A minibinder against a Sphingomonadaceae Omp19-domain protein

The starting design was a helical minibinder of 70 residues. Its target was an alkaline proteinase inhibitor/outer membrane lipoprotein Omp19 domain-containing protein from Sphingomonadaceae. All structures and binding outcomes here were computed, and none was measured.

Target sequence: MMRVRYVAGILLALAATPAAARPASEIERYYLGRYVVKTEDSARTVCRAEIAWADDVGGEFVATGCGAVPAIAESARWFFDEDKGEVRFEDPLHKSRFRLRETDAGFIAILPDESRYWFENAPKPASKPARRARRRS

Starting design: NEQERRELERASEAFRRYLEEQYGQSTDPEQREYYANVMRQLDYYQGRGQARLIPKLIEFVVARDQRQNQ

Modelled complex:
Amino acid sequence: MMRVRYVAGILLALAATPAAARPASEIERYYLGRYVVKTEDSARTVCRAEIAWADDVGGEFVATGCGAVPAIAESARWFFDEDKGEVRFEDPLHKSRFRLRETDAGFIAILPDESRYWFENAPKPASKPARRARRRS
Amino acid sequence: NEQERRELERASEAFRRYLEEQYGQSTDPEQREYYANVMRQLDYYQGRGQARLIPKLIEFVVARDQRQNQ
Repeated sequence: MMRVRYVAGILLALAATPAAARPASEIERYYLGRYVVKTEDSARTVCRAEIAWADDVGGEFVATGCGAVPAIAESARWFFDEDKGEVRFEDPLHKSRFRLRETDAGFIAILPDESRYWFENAPKPASKPARRARRRS
Repeated sequence: NEQERRELERASEAFRRYLEEQYGQSTDPEQREYYANVMRQLDYYQGRGQARLIPKLIEFVVARDQRQNQ
């Protein structure tokens, strides 16, 4: 009786809270994919990103070439916020950095400074790129 | 893959030495707490088999430290 409360309290305080390895839910799978990140107003390509799921970490986010947008470049994890109906992205120290919402025009990332970027689905690289019709975006 | 794992281990060891050096050189309590927190997060990723997140942690710290040294 005497020391069980200390041990339980210490263990709870030290427990990190990453999602346990589990399959992605249906809503989480909806957001998986590779994206081209574009400016909201001119649709200029800024960089590329991947919203992924990994068994050992859960929601994984990988940004490539996004140095001009630190909130995107520094994010490493994501989760779906059911209360707000949006995806939230965190840096490696668990600070929230930006959020992603679905709109009629597509997925839009919203940063704390109110700047906005389209996340447009990227086509998959083909094993033989070539003779198939190219997509038009 | 074995080569990638070895490279990650080497990078993690170098990163830990860097963090320990920054911690030891820092006199500002907030800066010392920051580097201690980064070292705890590195330990967490290593201990939970989440080593694929370590490169992101390294990039995060490097980018922040570069902004402070501009």

The binder met the target with its second and third helices and the loop between them. From helix 2, V38 and Q41 rested against target L93, while Y45 hydrogen-bonded to the backbone of target P92. Loop residue Q50 reached target D56 and V57. Along helix 3, L53, K56, L57 and F60 lay across a surface including target V57, A76, R77, P92 and L93. Binder R52 formed salt bridges with target D56 and E60, as did binder R67 with target E74.

Every edit below was made to the binder, and each design was built on and compared with the best design so far.

Design 1. V38A+F60H changed a valine touching target L93 and a phenylalanine lying against target E74, D91, P92 and L93. The predicted outcome was a gain in binding, and both edits were carried forward. The pose shifted: A38 only grazed L93, binder L57 now reached it, and H60 kept the phenylalanine's neighbors. A polar ring may suit this partly acidic patch, though neither edit was tested alone.

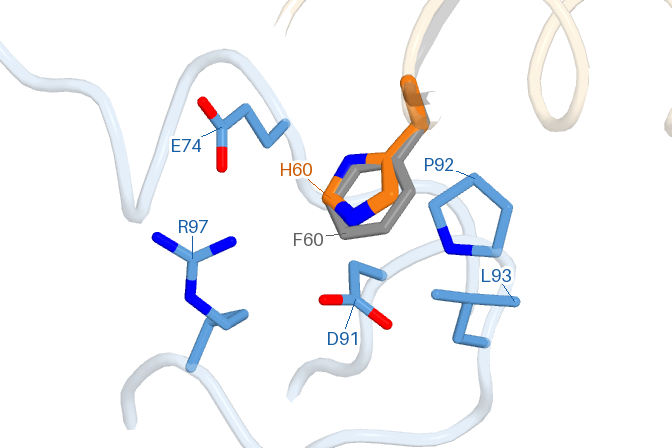
F60H beside target E74, D91, P92 and L93, with the old binder laid onto the new pose; in close-ups, old side chains are gray, new ones orange and target residues blue. In every panel, a dashed line is a polar contact in that particular model; some don't hold up in repeat predictions, and the text doesn't count them.

Design 2. G49R+Q50A edited the loop, where G49 brushed target D56 and Q50 touched V57 and hydrogen-bonded to the D56 backbone. Predicted affinity was lower, so the edits were dropped. A50 bonded to D56 through its own backbone, but R49 made only glancing contacts and no salt bridge. The loop may have lost useful glycine flexibility for little return.

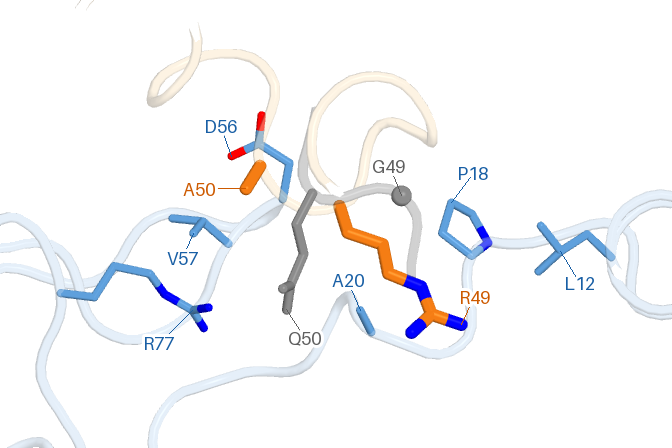
G49R+Q50A near target A20, D56 and V57.

Design 3. Q50A+P55L+K56R altered the same glutamine, a helix 3 proline without steady target contact, and a lysine that skimmed target F61, V62, A76 and P92. The predicted effect on binding was strongly favorable, and all three edits were kept.

R56 lay against target A76 and hydrogen-bonded to the backbones of F61 and S75. A50 touched target D56, and binder R48 gained bonds to the target backbone at A19 and D56, although binder R67 lost its salt bridge and R52 its packing against D56. Arginine's branched tip is well suited to bridging backbone carbonyls. L55 made no steady contact, but removing a proline may have steadied the helix. The credit belonged to the edits as a group.

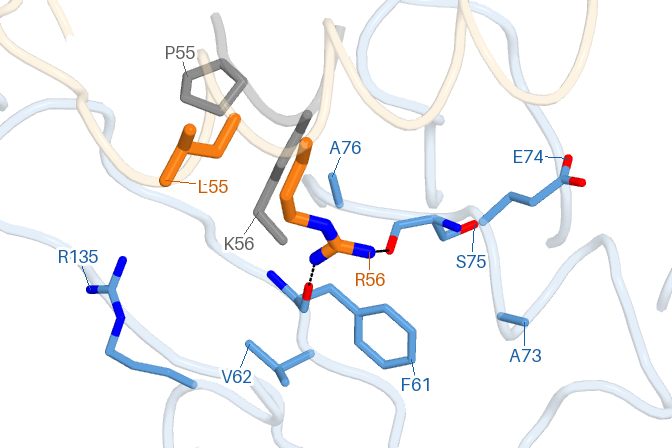
P55L+K56R with target F61, V62, S75 and A76.

Design 4. Y45A+L55H replaced the tyrosine bonded to the backbone of target P92 and a leucine with no regular partner. Predicted recognition of the target was much poorer, and the design was set aside. Neither new residue held a contact, and the return of binder R67's salt bridge did not compensate. The missing tyrosine bond was a likely cost in this pose, though histidine also favors helices less than leucine does.

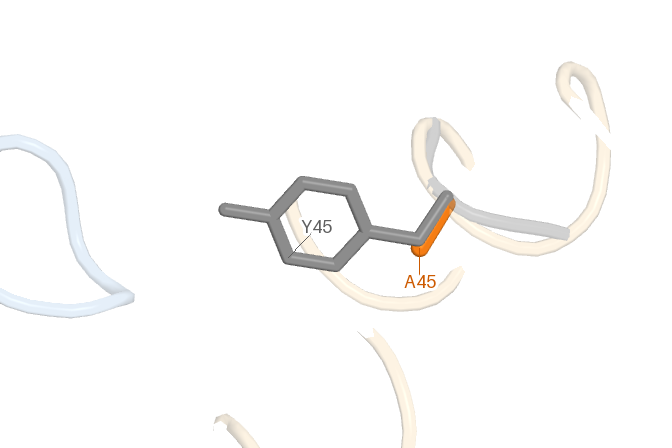
Y45A, with the old binder laid onto the new pose and no target residue near enough to draw.

Design 5. Q41T+Y44W+R67N changed a glutamine resting on target L93 and H94, and residues that only brushed target R77 and E74, respectively. The computed outcome was a loss of binding, so nothing was retained. In a shifted pose, T41 kept L93 while W44 and binder Y45 engaged H94. Binder N37 lost its bond to the L93 backbone, and R48 its bonds to A19 and D56. The new aromatic contacts seemed a poor trade for those anchors.

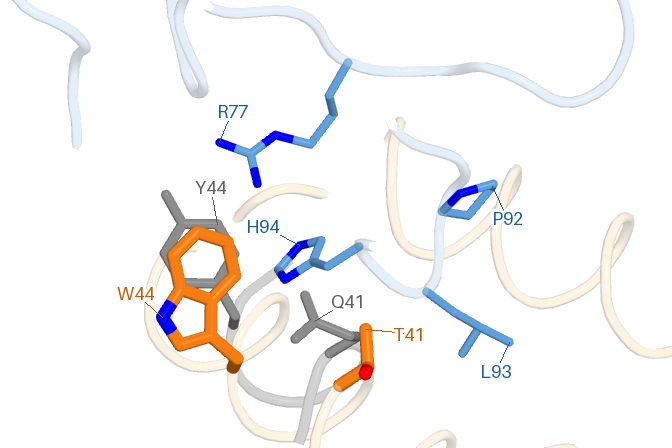
Q41T+Y44W near target R77, P92, L93 and H94.

Design 6. N37F+A38V+G49R replaced the asparagine bonded to the backbone of target L93, the alanine grazing L93, and the glycine near target D56. Modelled affinity was lower, and the edits were discarded. F37 and V38 both pressed against L93, while R49 again scarcely reached D56. Extra hydrophobic contact may not have repaid the lost hydrogen bond, but G49R, shared with design 2, could also have been responsible.

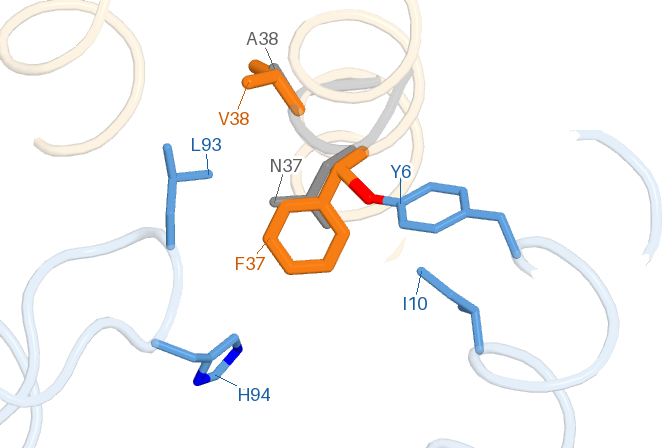
N37F+A38V near target L93 and H94, with the old binder laid onto the new pose.

Design 7. Y44L+R56E+L57M changed the tyrosine skimming target R77, the arginine bonded to target F61 and S75, and the leucine covering target P92 and L93. The predicted effect was strongly detrimental, and the design was dropped. The pose moved, L44 had no steady partner, and M57 kept only L93. E56 formed a salt bridge with R77, but glutamate cannot donate hydrogen bonds to backbone carbonyls, which probably mattered more.

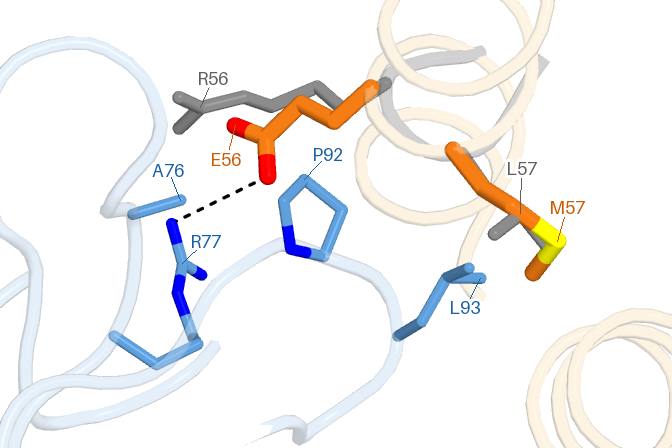
R56E+L57M with target A76, R77, P92 and L93, the old binder laid onto the new pose.

Design 8. A38V+A50G+L53N edited the alanines beside target L93 and D56, and a leucine lying on target V57 and R77. Predicted recognition was far poorer, and the edits were not kept. The binder could not be placed reliably, so no new contacts could be read. Asparagine plausibly made a poor substitute against valine and the aliphatic stem of arginine, and glycine may have loosened the loop.

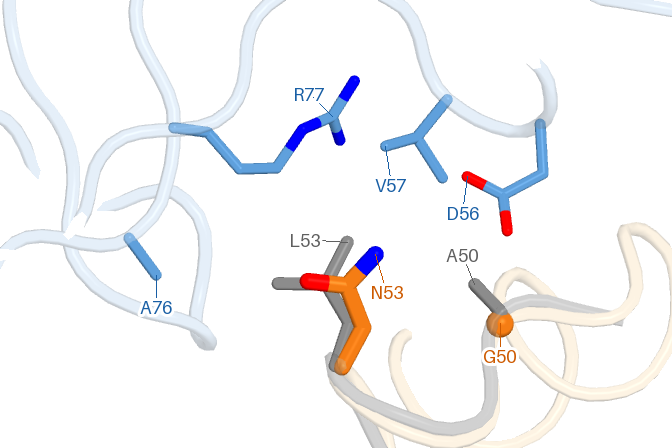
A50G+L53N near target D56, V57, A76 and R77, with the variant laid onto the earlier pose.

Design 9. A50Q+R56K+H60F restored three starting residues, replacing the alanine on target D56, the arginine bonded to target F61 and S75, and the histidine against target E74, D91, P92 and L93. The predicted outcome was a large loss of binding, so the reversions were dropped. F60 kept the same neighbors in a shifted pose, but Q50 and K56 made only faint contacts, and binder R48 lost its backbone bonds. L55 was still present, so removing the proline was apparently not enough by itself.

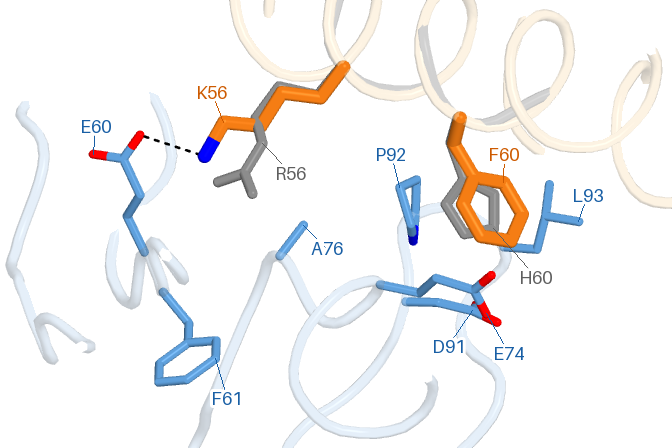
R56K+H60F near target F61, E74, A76, D91, P92 and L93, with the old binder laid onto the new pose.

Design 10. Q41R+H60R put arginines in place of the glutamine on target L93 and H94 and the histidine beside target E74, D91, P92 and L93. Predicted affinity was much lower, and neither edit was kept. No dependable pose emerged. The nearby acids might have seemed to invite arginine at position 60, but a compact ring may fit better there; Q41R could equally have contributed.

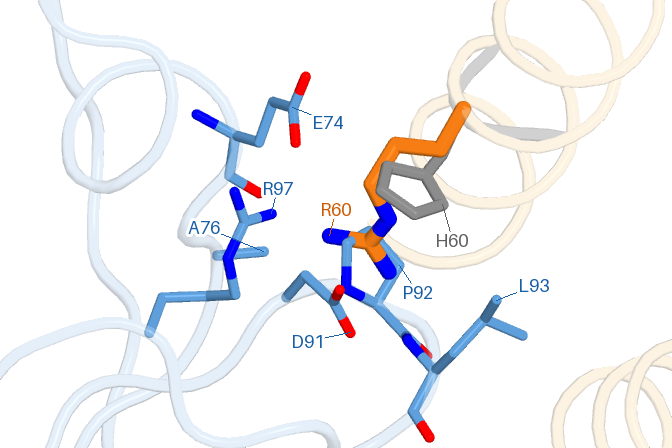
H60R near target E74, D91, P92, L93 and R97, with the variant laid onto the earlier pose.

Design 11. L53E+R56M+H60N changed the helix 3 residues that met target V57 and R77, target F61, S75 and A76, and the patch around target P92, respectively. The computed effect on binding was strongly detrimental, and the design was discarded. Its placement was too uncertain to interpret. Losing a hydrophobic side chain, a hydrogen-bond donor and a ring together probably left this helix with little grip.

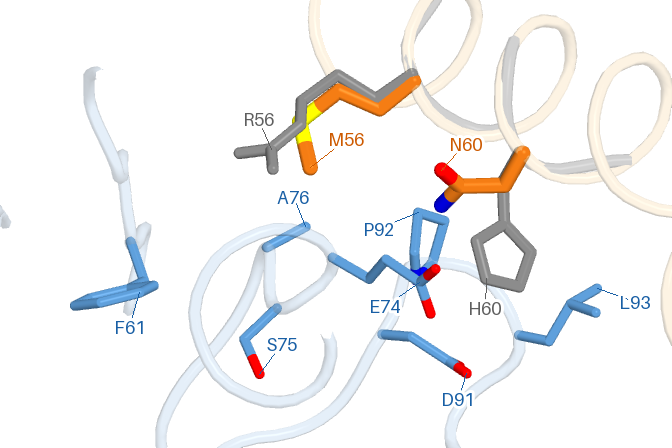
R56M+H60N near target F61, S75, A76 and P92, with the variant laid onto the earlier pose.

Design 12. Y44F+Y45R+R52E replaced the tyrosine near target R77, the tyrosine bonded to target P92, and the arginine paired with target E60. Predicted recognition was intact but not improved, so the best design so far stood. The binder adopted a different pose, with F44 against target A54, V57, G59, E60 and R77, while R45 and E52 had no steady partners. The new aromatic packing may have offset the lost polar contacts.

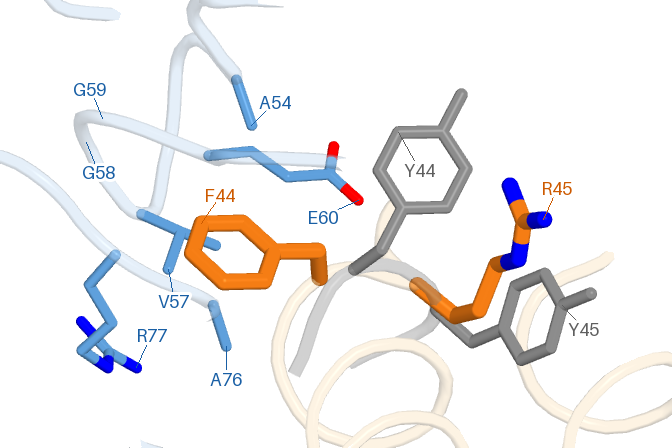
Y44F+Y45R with target A54, V57, G59, E60 and R77, the old binder laid onto the new pose.

Design 13. Y44F+R52I again changed the tyrosine near target R77 and the arginine paired with target E60. The predicted outcome was a large loss of binding, and the edits were dropped. This time F44 merely brushed R77, and I52 hardly touched E60. The salt bridge thus seemed important in the usual pose, where F44 found none of the compensating contacts seen in design 12.

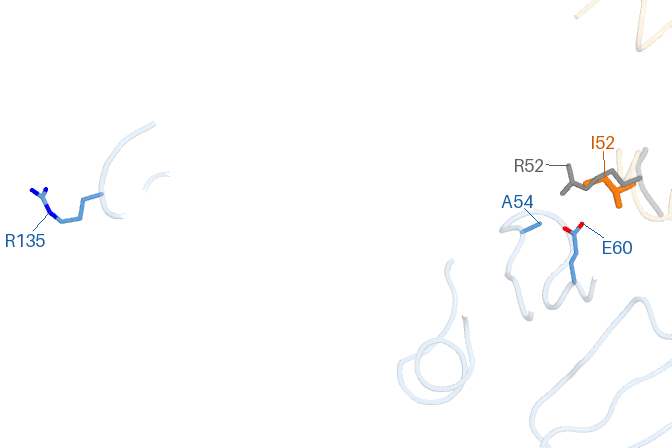
R52I near target A54 and E60.

Design 14. N37W+Y45D+H60V replaced the residues bonded to the backbones of target L93 and P92, along with the histidine lying against both. Modelled affinity was far lower, and the design was set aside. It yielded no trustworthy pose. All three edits disturbed partners of the same target loop, a plausible cause, though their shares could not be separated.

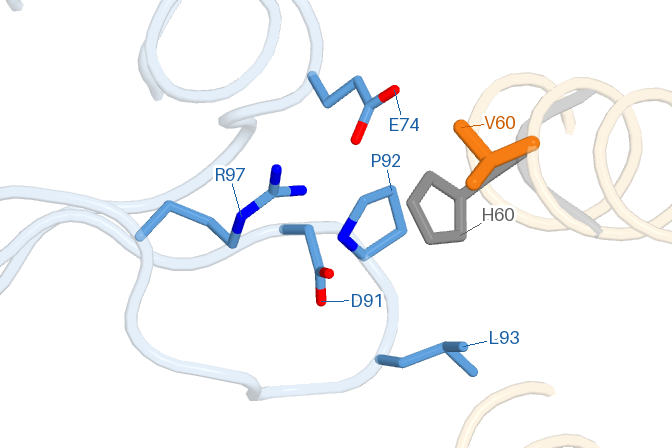
H60V near target E74, D91, P92 and L93, with the variant laid onto the earlier pose.

Design 15. Q31A+Y34F+A50G changed a helix 2 glutamine without steady contact, a tyrosine on target L93, and the alanine on target D56. The predicted effect was strongly detrimental, so none was retained. A31 remained unengaged, F34 kept L93, and G50 only grazed target V57. Binder L53 traded target R77 for A76, and H60 lost target E74. A looser loop was one possible cause, but these modest changes did not readily explain so large a drop.

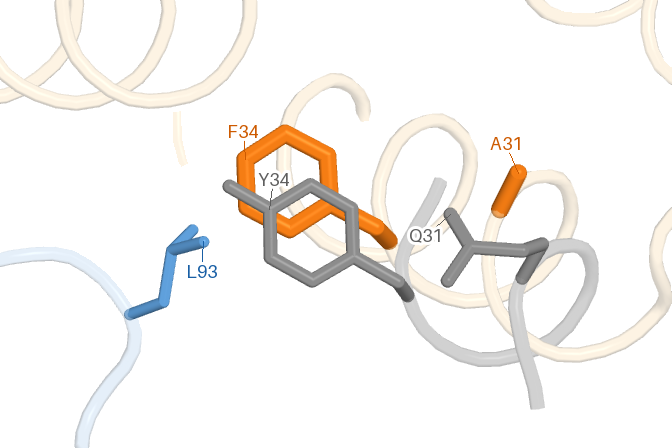
Q31A+Y34F with target L93.

Design 16. N37I+A50Y+R56G replaced the asparagine bonded to target L93, the alanine against target D56, and the arginine bonded to target F61 and S75. Predicted recognition was much poorer, and the edits were discarded. The binder's position was again uncertain. Neither isoleucine nor glycine could supply the former side-chain hydrogen bonds, and tyrosine may have crowded the loop.

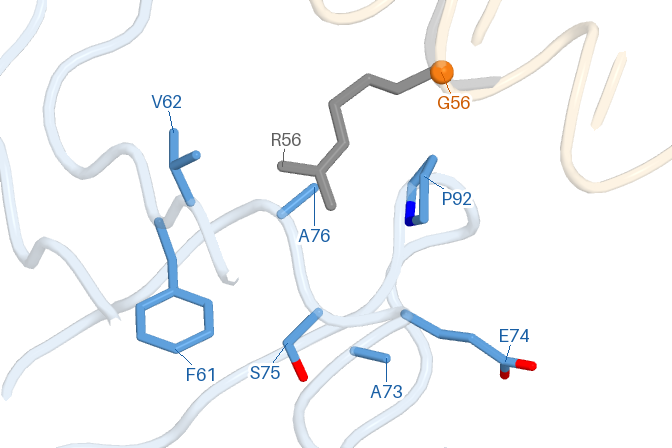
R56G near target F61, V62, S75 and A76, with the variant laid onto the earlier pose.

The best design overall was design 3, carrying V38A+Q50A+P55L+K56R+F60H. It was predicted to bind far better than the starting design, with a confidently modelled interface.

Final design: NEQERRELERASEAFRRYLEEQYGQSTDPEQREYYANAMRQLDYYQGRGAARLILRLIEHVVARDQRQNQ

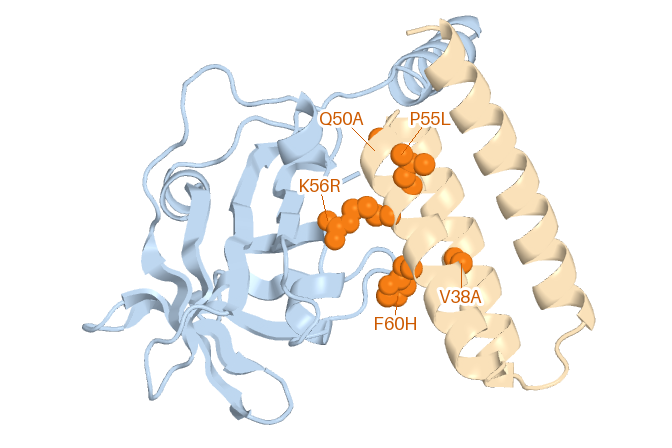
The final complex, with the target pale blue, the binder pale orange and side chains differing from the start as orange spheres.

Since edits always came in groups, the preferences at individual positions remained inferences. The predictions favored a binder that enclosed the target's P92 and L93 loop, with Y34, Q41 and L57 packing against it, a compact ring such as histidine at position 60, and hydrogen-bond donors N37 and Y45 reaching its backbone. They also favored arginine at 56 for the backbones of target F61 and S75, arginine at 48 for those of A19 and D56, and a positive charge at 52 facing target E60, at least in this pose. Position 53 seemed to need a hydrophobic side chain over target V57 and R77, and position 50 did best with alanine.

The changes to avoid, on these predictions, were replacing R56, making position 53 polar, removing the ring at 60, and putting arginine at 49 or glycine at 50. Designs that gave up hydrogen bonds to the target backbone generally fared worse, even when they gained hydrophobic contacts or a salt bridge.